Client: My target is a DUF3617 family protein from Pseudomonadota: MEAIMRTRIRLLTRLGFLSVLAVLGQGPASADELPSKGVTPYMTHFVFRPVQSLDIAGLGKAVLLEAVGTTENMKGEKMLDKMSARCNALSVDSGPKKYIDGACVLADADGDMIFSTFDTRDVDPAQPEFKCGTHIITGGTGKYKGITGREPFACNAMPNLAGAGGYTAMDIPHTTTWEIKPAS

My starting minibinder has 94 residues: MKSKDLSMEALEKNFKSPMALLLVLTLILEEQFGAEVEVELEADPKRKKLNVEMTVTSPKGLVITVNFSIGESKKDVRKVNRIRKRIFKKLDEE

Modelled complex:
């Protein structure tokens, strides 16, 4: 058995740890004022860490990653601003195959959520600044119920610190086209 | 909290990766449903697949265990989506 992924670290976050952080981070956001669609440039400020390395015989090395961070709307607007972010990802490096598959959740101060997946192989050639991949918005809760969209993104790694224990930081700018359809 | 309170419209049309769909499912289960999720992966190099054992424990104590294999194909995306629907049905019926 070459690889075992466990989600037990998430138990601390499941016991309401993220909810406590969301309460502490609550701001003056107005949850009632979202338009039905838009194009939103936003930044995610992430810290990533490796959780487990997998040596997949015949497929190469894979690393399970966790990330936490915050979002910042780059126009000073409310959409996708000051949200908590959590991602899980599998980073694959097997010689000719090098990519990251992942999933994220964003939560605002009201506890309303946006879920997405991302894939660094899904690069939009029409977005030359956003070559790291694309998120696909898969759903949402509360004010985001019915949301869909695409988020081409770039990856701006920050310098590593020797004492950071494998943690790395990234600023991840996105250009996000999104729409919220009424619940059916 | 019911699966009906989520809109999952993109799940059936836009997924390119079975692993990404599985990972978003774990986030939904933990963050929206308050479930505990354990995922165990084992490589099957001859079949070029990952064997997955996923155990979901709801806040009320319902335990759902599923076992399946995924590769990188679009067919495996549909497989993971069928597993998601089964889990959501059981959680809604709890």
């Amino acid at each position: 058995m070459e690889a075992i992924m466990r989600t037990r670290i998430r138990l601390l976050t499941r016991l309401g740890f993220l909810s406590v952080l969301a309460v502490l981070g609550q701001g003056p956001a107005s949850a009632d004022e979202l338009p039905s669609k838009g194009v939103t440039p936003y930044m995610t400020h992430f810290v990533f860490r490796p959780v487990q390395s997998l040596d997949i015989a015949g497929l190469g090395k894979a690393v399970l990653l966790e990330a936490v961070g915050t979002t910042e709307n780059m126009k000073g607007e409310k959409m996708l601003d000051k949200m908590s972010a959590r991602c899980n990802a599998l980073s694959v490096d097997s010689g000719p195959k090098k990519y990251i598959d992942g999933a994220c959740v964003l939560a605002d101060a009201d506890g309303d959520m946006i879920f997405s997946t991302f894939d660094t192989r899904d690069v939009d050639p029409a977005q030359p600044e956003f070559k790291c991949g694309t998120h696909i918005i898969t759903g949402g809760t509360g004010k985001y119920k019915g949301i869909t969209g695409r988020e081409p993104f770039a990856c701006n790694a920050m310098p590593n610190l020797a004492g950071a224990g494998g943690y790395t930081a990234m600023d991840i700018p996105h250009t996000t086209t999104w729409e919220i359809k009424p619940a059916s | 909290m019911k699966s009906k309170d989520l809109s999952m419209e993109a799940l059936e049309k836009n997924f390119k990766s079975p692993m990404a769909l599985l990972l978003v499912l774990t986030l939904i289960l933990e963050e929206q449903f308050g479930a505990e999720v354990e995922v165990e992966l084992e490589a099957d190099p001859k079949r070029k697949k990952l064997n997955v054992e996923m155990t979901v424990t709801s806040p009320k104590g319902l335990v759902i265990t599923v076992n399946f294999s995924i590769g990188e194909s679009k067919k495996d995306v549909r497989k993971v989506n069928r597993i998601r629907k089964r889990i959501f049905k059981k959680l809604d019926e709890e």

How does it sit?

Consultant: All structures and binding effects here are computed, not measured. The binder's second helix lies across target strands, with Val24, Leu27 and Ile28 against target Phe115, and Glu30 and Glu31 pairing with target Arg86. Its N-terminal loop runs beside target Gly140.

Client: Does Glu31→Pro improve the fit with the target?

Consultant: No, predicted binding worsens greatly. Glu31 pairs with target Arg86 and touches Met113, while the mutant has no reliable pose. Proline removes the charge and probably disturbs the helix.

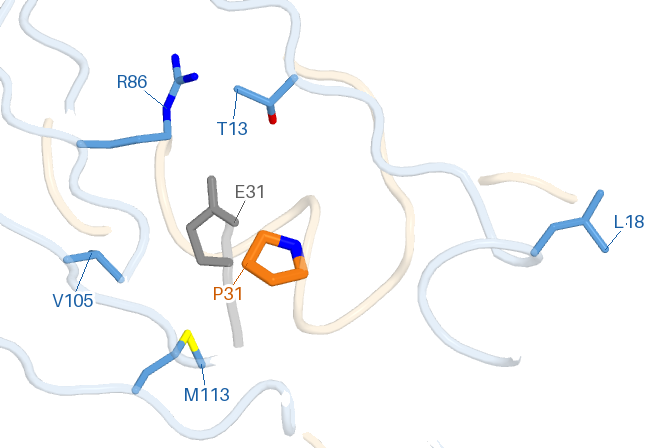
Glu31→Pro, old side chain gray and new orange, with target Arg86 and Met113 in blue. Each close-up shows one of several predicted models, with close polar atoms joined by dashes; the text counts only contacts that most of the models share.

Client: Does Val37→Asn gain or lose affinity?

Consultant: It loses much of its predicted affinity and cannot be placed confidently. Val37, in the first strand, has no steady target contact, so contacts don't explain this. Asparagine may suit the strand poorly.

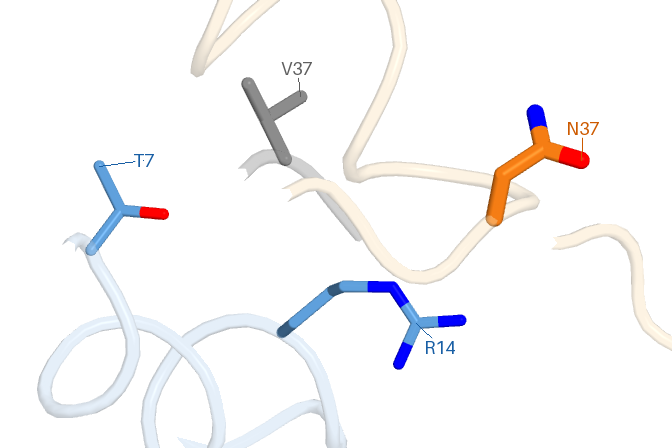
Val37→Asn, laid onto the earlier pose, near target Thr7 and Arg14.

Client: Would Glu30→Leu bind any differently?

Consultant: Yes, far more weakly by prediction, with no dependable pose. Leucine cannot replace this helix residue's salt bridge to target Arg86, which likely explains the drop.

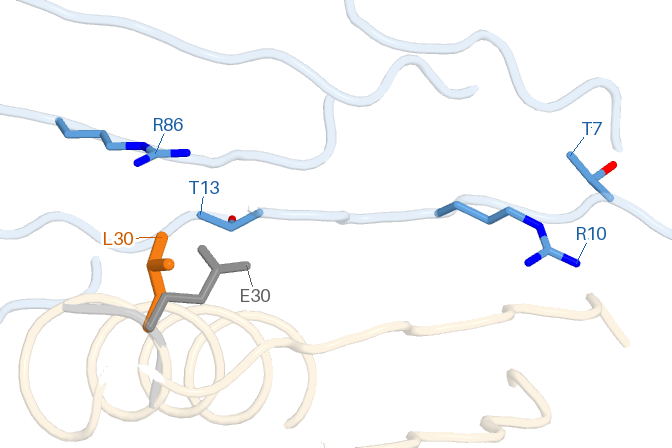
Glu30→Leu beside target Thr13 and Arg86.

Client: I'm considering ordering Lys4→Asp. Is it better or worse?

Consultant: Neither; predicted binding is about the same. This loop position loses its backbone hydrogen bond to target Lys145, and binder Ser7 and Ala10 also lose contacts, apparently at little cost. The starting design remains the current lead.

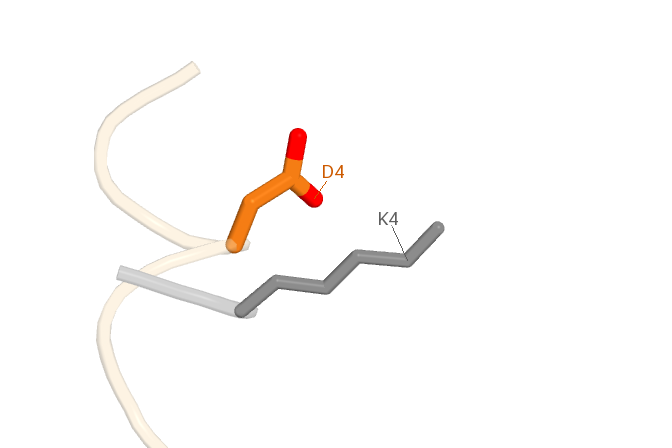
Lys4→Asp, with no target residue close enough to draw.

Client: Tell me whether Glu31→Lys binds better or worse.

Consultant: Far worse in the predictions, and its placement is uncertain. A positive charge replaces the partner of target Arg86. Since proline also fares badly, the acid itself seems important.

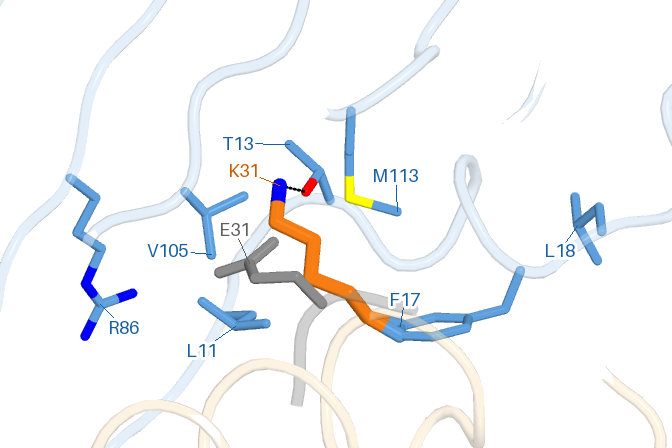
Glu31→Lys with target Arg86, Val105 and Met113.

Client: Does Leu6→Ile improve complementarity?

Consultant: Yes, modelled binding improves greatly, making this the current lead. Isoleucine keeps leucine's contacts with target Phe115 and Thr141 but leaves Gly140, whose backbone gains a hydrogen bond from binder Ser7. Branching nearer the backbone may seat the loop better.

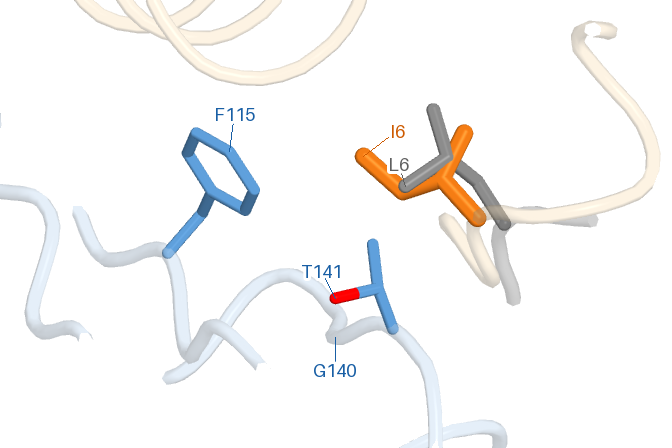
Leu6→Ile among target Phe115, Gly140 and Thr141.

Client: Does Val24→Ile with Glu42→Gln gain or lose affinity against that lead?

Consultant: Predicted affinity falls sharply. In the helix, Ile24 adds target Ser116 to valine's contacts, but binder Ile6 and Leu27 lose target Phe115. On the first strand, Gln42 still touches target Arg6 but lacks the salt bridge. Crowding, lost charge or both could be responsible.

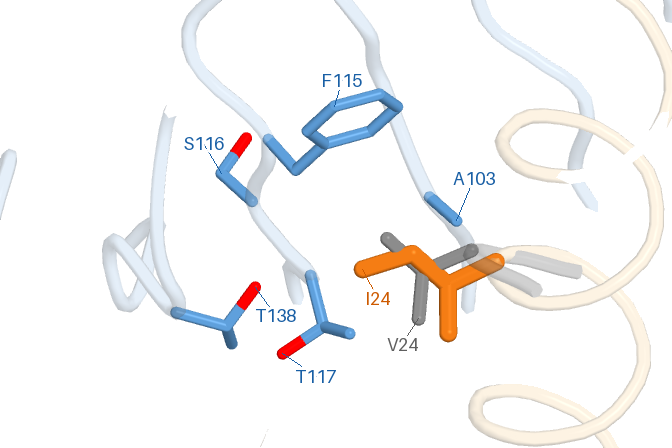
Val24→Ile against target Ala103, Phe115, Ser116 and Thr117.

Client: Would Ala43→Met change binding?

Consultant: Yes, it is predicted to weaken. In the current lead, this strand alanine only grazes the target. Methionine reaches target Ile56 while binder Leu50 loses it, suggesting one contact displaces another.

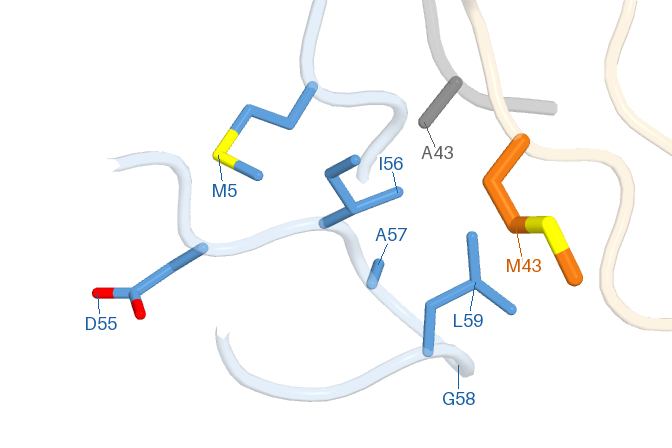
Ala43→Met near target Asp55, Ile56 and Ala57.

Client: If I order Glu30→Val, should I expect better or worse binding?

Consultant: Expect much worse, with no trustworthy pose. Glu30 rests against target Thr13 and pairs with Arg86. Valine, like leucine, is uncharged, again implicating the salt bridge.

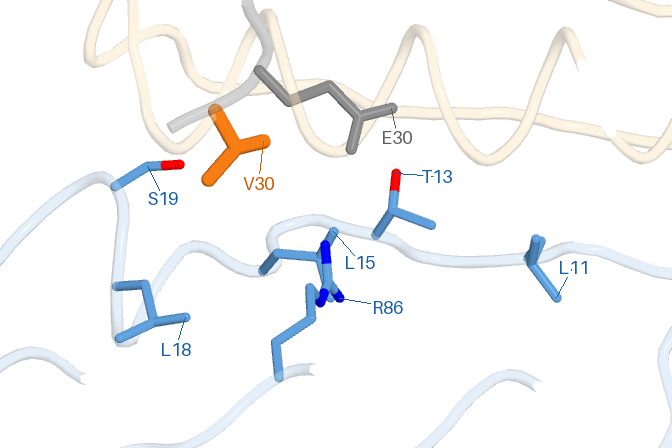
Glu30→Val with target Leu11, Thr13 and Arg86.

Client: Is Asp5→Asn with Glu72→Gln better or worse?

Consultant: Computed binding is far worse. Both loop positions merely brush the target before and after, but binder Ser7 loses its hydrogen bonds to target Gly140 and its contact with Lys145. The effect looks indirect, and neither mutation can be singled out.

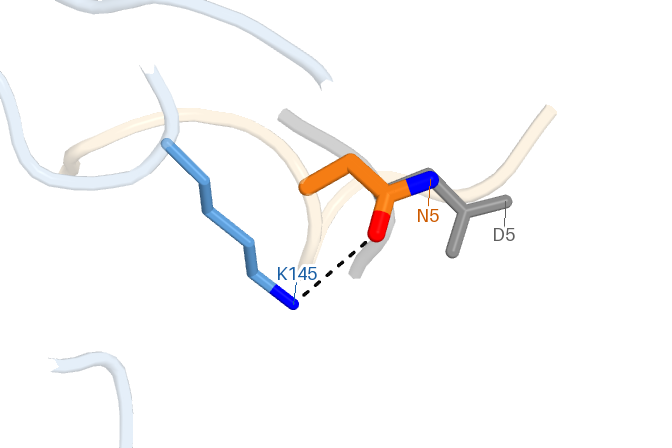
Asp5→Asn beside target Lys145.

Client: Does Ala10→Gly improve the fit?

Consultant: Yes, predicted binding improves, and it joins Ile6 in the current lead. In the first helix, alanine's packing against target Thr138 gives way to a hydrogen bond between their backbones. Losing the methyl probably permits a closer approach.

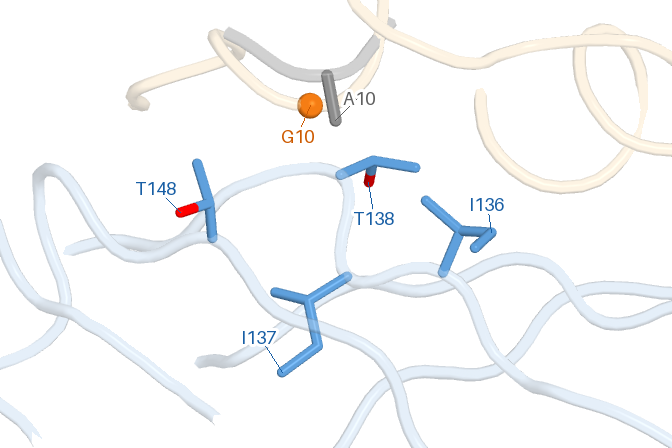
Ala10→Gly near target Ile137, Thr138 and Thr148.

Client: Does Asn14→Glu gain or lose affinity?

Consultant: Neither; modelled affinity is conserved, so the lead stands. Asparagine, in the first helix, skims target Ile136 and Arg150; glutamate packs against both and pairs with the arginine. However, it nears negatively charged target Asp122, and binder Phe15 loses its packing, perhaps cancelling the gain.

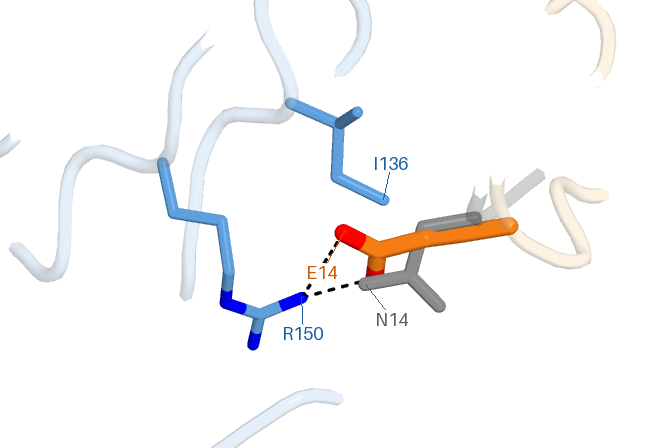
Asn14→Glu with target Ile136 and Arg150.

Client: Would Leu27→Phe bind any differently?

Consultant: Yes, far more weakly by prediction. The ring keeps this helix position's contacts, including target Val105 and Phe115, and adds Cys87 and Asn88, while binder Leu23 loses target Gly102. It may be too bulky to let the helix settle, despite touching more.

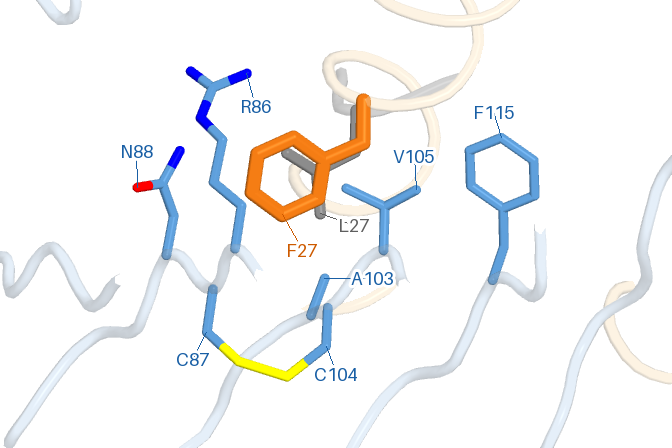
Leu27→Phe against target Cys87, Asn88, Val105 and Phe115.

Client: Would Ser7→Gln be a better or worse one to order?

Consultant: Worse; expected binding drops steeply. Serine hydrogen-bonds to the backbone of target Gly140 and Gly146, whereas glutamine only leans on Gly146. Binder Gly10 and Leu11 also lose contacts with target Thr138, so the small hydroxyl side chain probably anchors this stretch.

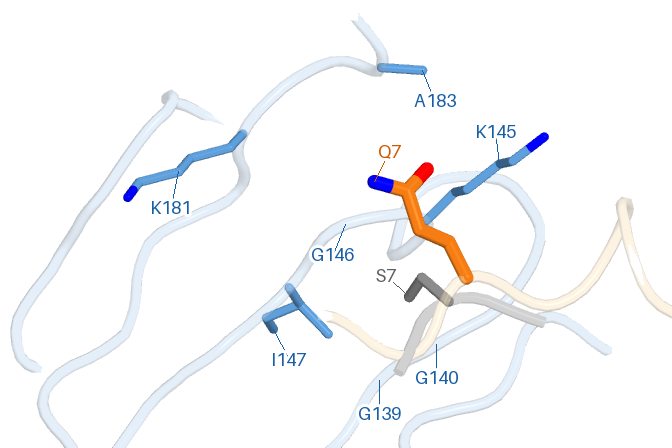
Ser7→Gln beside target Gly140, Lys145 and Gly146.

Client: Tell me whether Phe15→Val with Gln32→Ala binds better or worse.

Consultant: Better in the predictions, so both enter the current lead. In the loop between the helices, Val15 keeps target Thr117 but releases Thr138. On the second helix, Ala32 gives up target Thr141 and grazes Met113 and Phe115. Binder Glu40 gains a salt bridge to target Arg8. Smaller side chains may ease seating, but neither mutation is isolated.

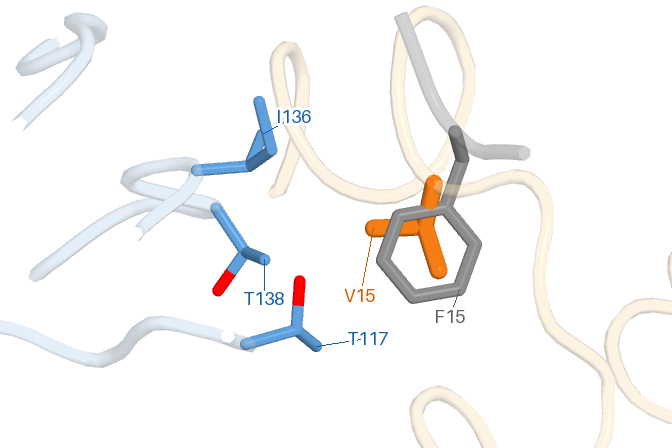
Phe15→Val with target Thr117, Ile136 and Thr138.

Client: Does Lys48→Met improve complementarity?

Consultant: No, computed binding is essentially unchanged, and lysine stays. On the second strand, methionine packs against target Leu59, which lysine hardly reaches, but that contact seems to add little.

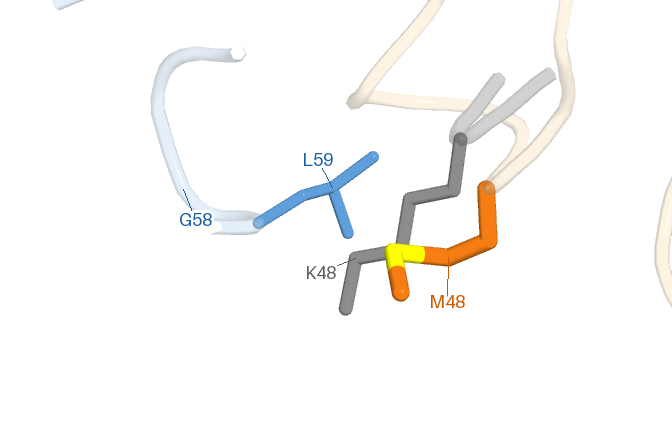
Lys48→Met near target Gly58 and Leu59.

Client: Does Glu9→Val gain or lose affinity?

Consultant: Neither; predicted affinity holds, and the lead is kept. Glutamate, in the first helix, makes only glancing contact. Valine touches target Thr148 and forms a backbone hydrogen bond with Thr138, but binder Gly10 and Leu11 lose theirs, apparently an even trade.

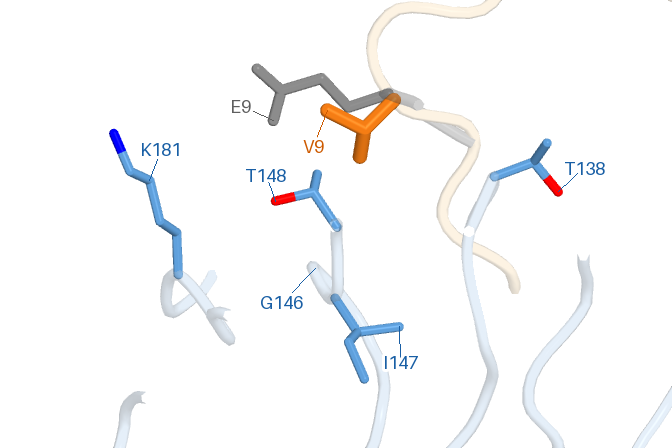
Glu9→Val with target Thr138, Thr148 and Lys181.

Client: Which design is best overall?

Consultant: The mutant carrying Leu6→Ile, Ala10→Gly, Phe15→Val and Gln32→Ala. Its interface is confidently modelled, and it is predicted to bind far better than the start: MKSKDISMEGLEKNVKSPMALLLVLTLILEEAFGAEVEVELEADPKRKKLNVEMTVTSPKGLVITVNFSIGESKKDVRKVNRIRKRIFKKLDEE

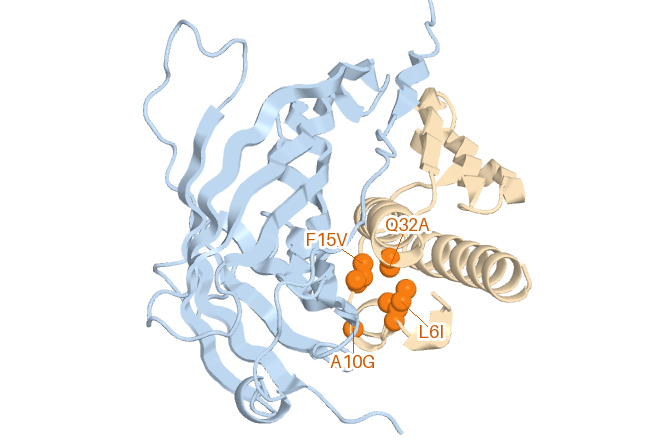
The final complex, target pale blue and binder pale orange, with side chains that differ from the start as orange spheres.

Client: What does this target want from a binder?

Consultant: The predictions favor glutamates at binder positions 30 and 31, facing target Arg86, and moderately sized aliphatic residues, Val24 and Leu27, over target Ala103 and Phe115. Near the N-terminus they favor isoleucine at 6, serine at 7 and glycine at 10, which appear to support hydrogen bonding to the target backbone at Thr138, Gly140 and Gly146. The smaller Val15 and Ala32 are favored as a pair.

In the final model, the binder's first strand also pairs with the backbone of target Ile9 and Leu11, while binder Glu38, Glu40 and Glu42 meet target Arg10, Arg8 and Arg6, respectively.

The predictions argue against removing the acids at binder positions 30 and 31, adding bulk at 7, 27 or 43, or placing asparagine at 37. Judge any new contact by what it displaces elsewhere.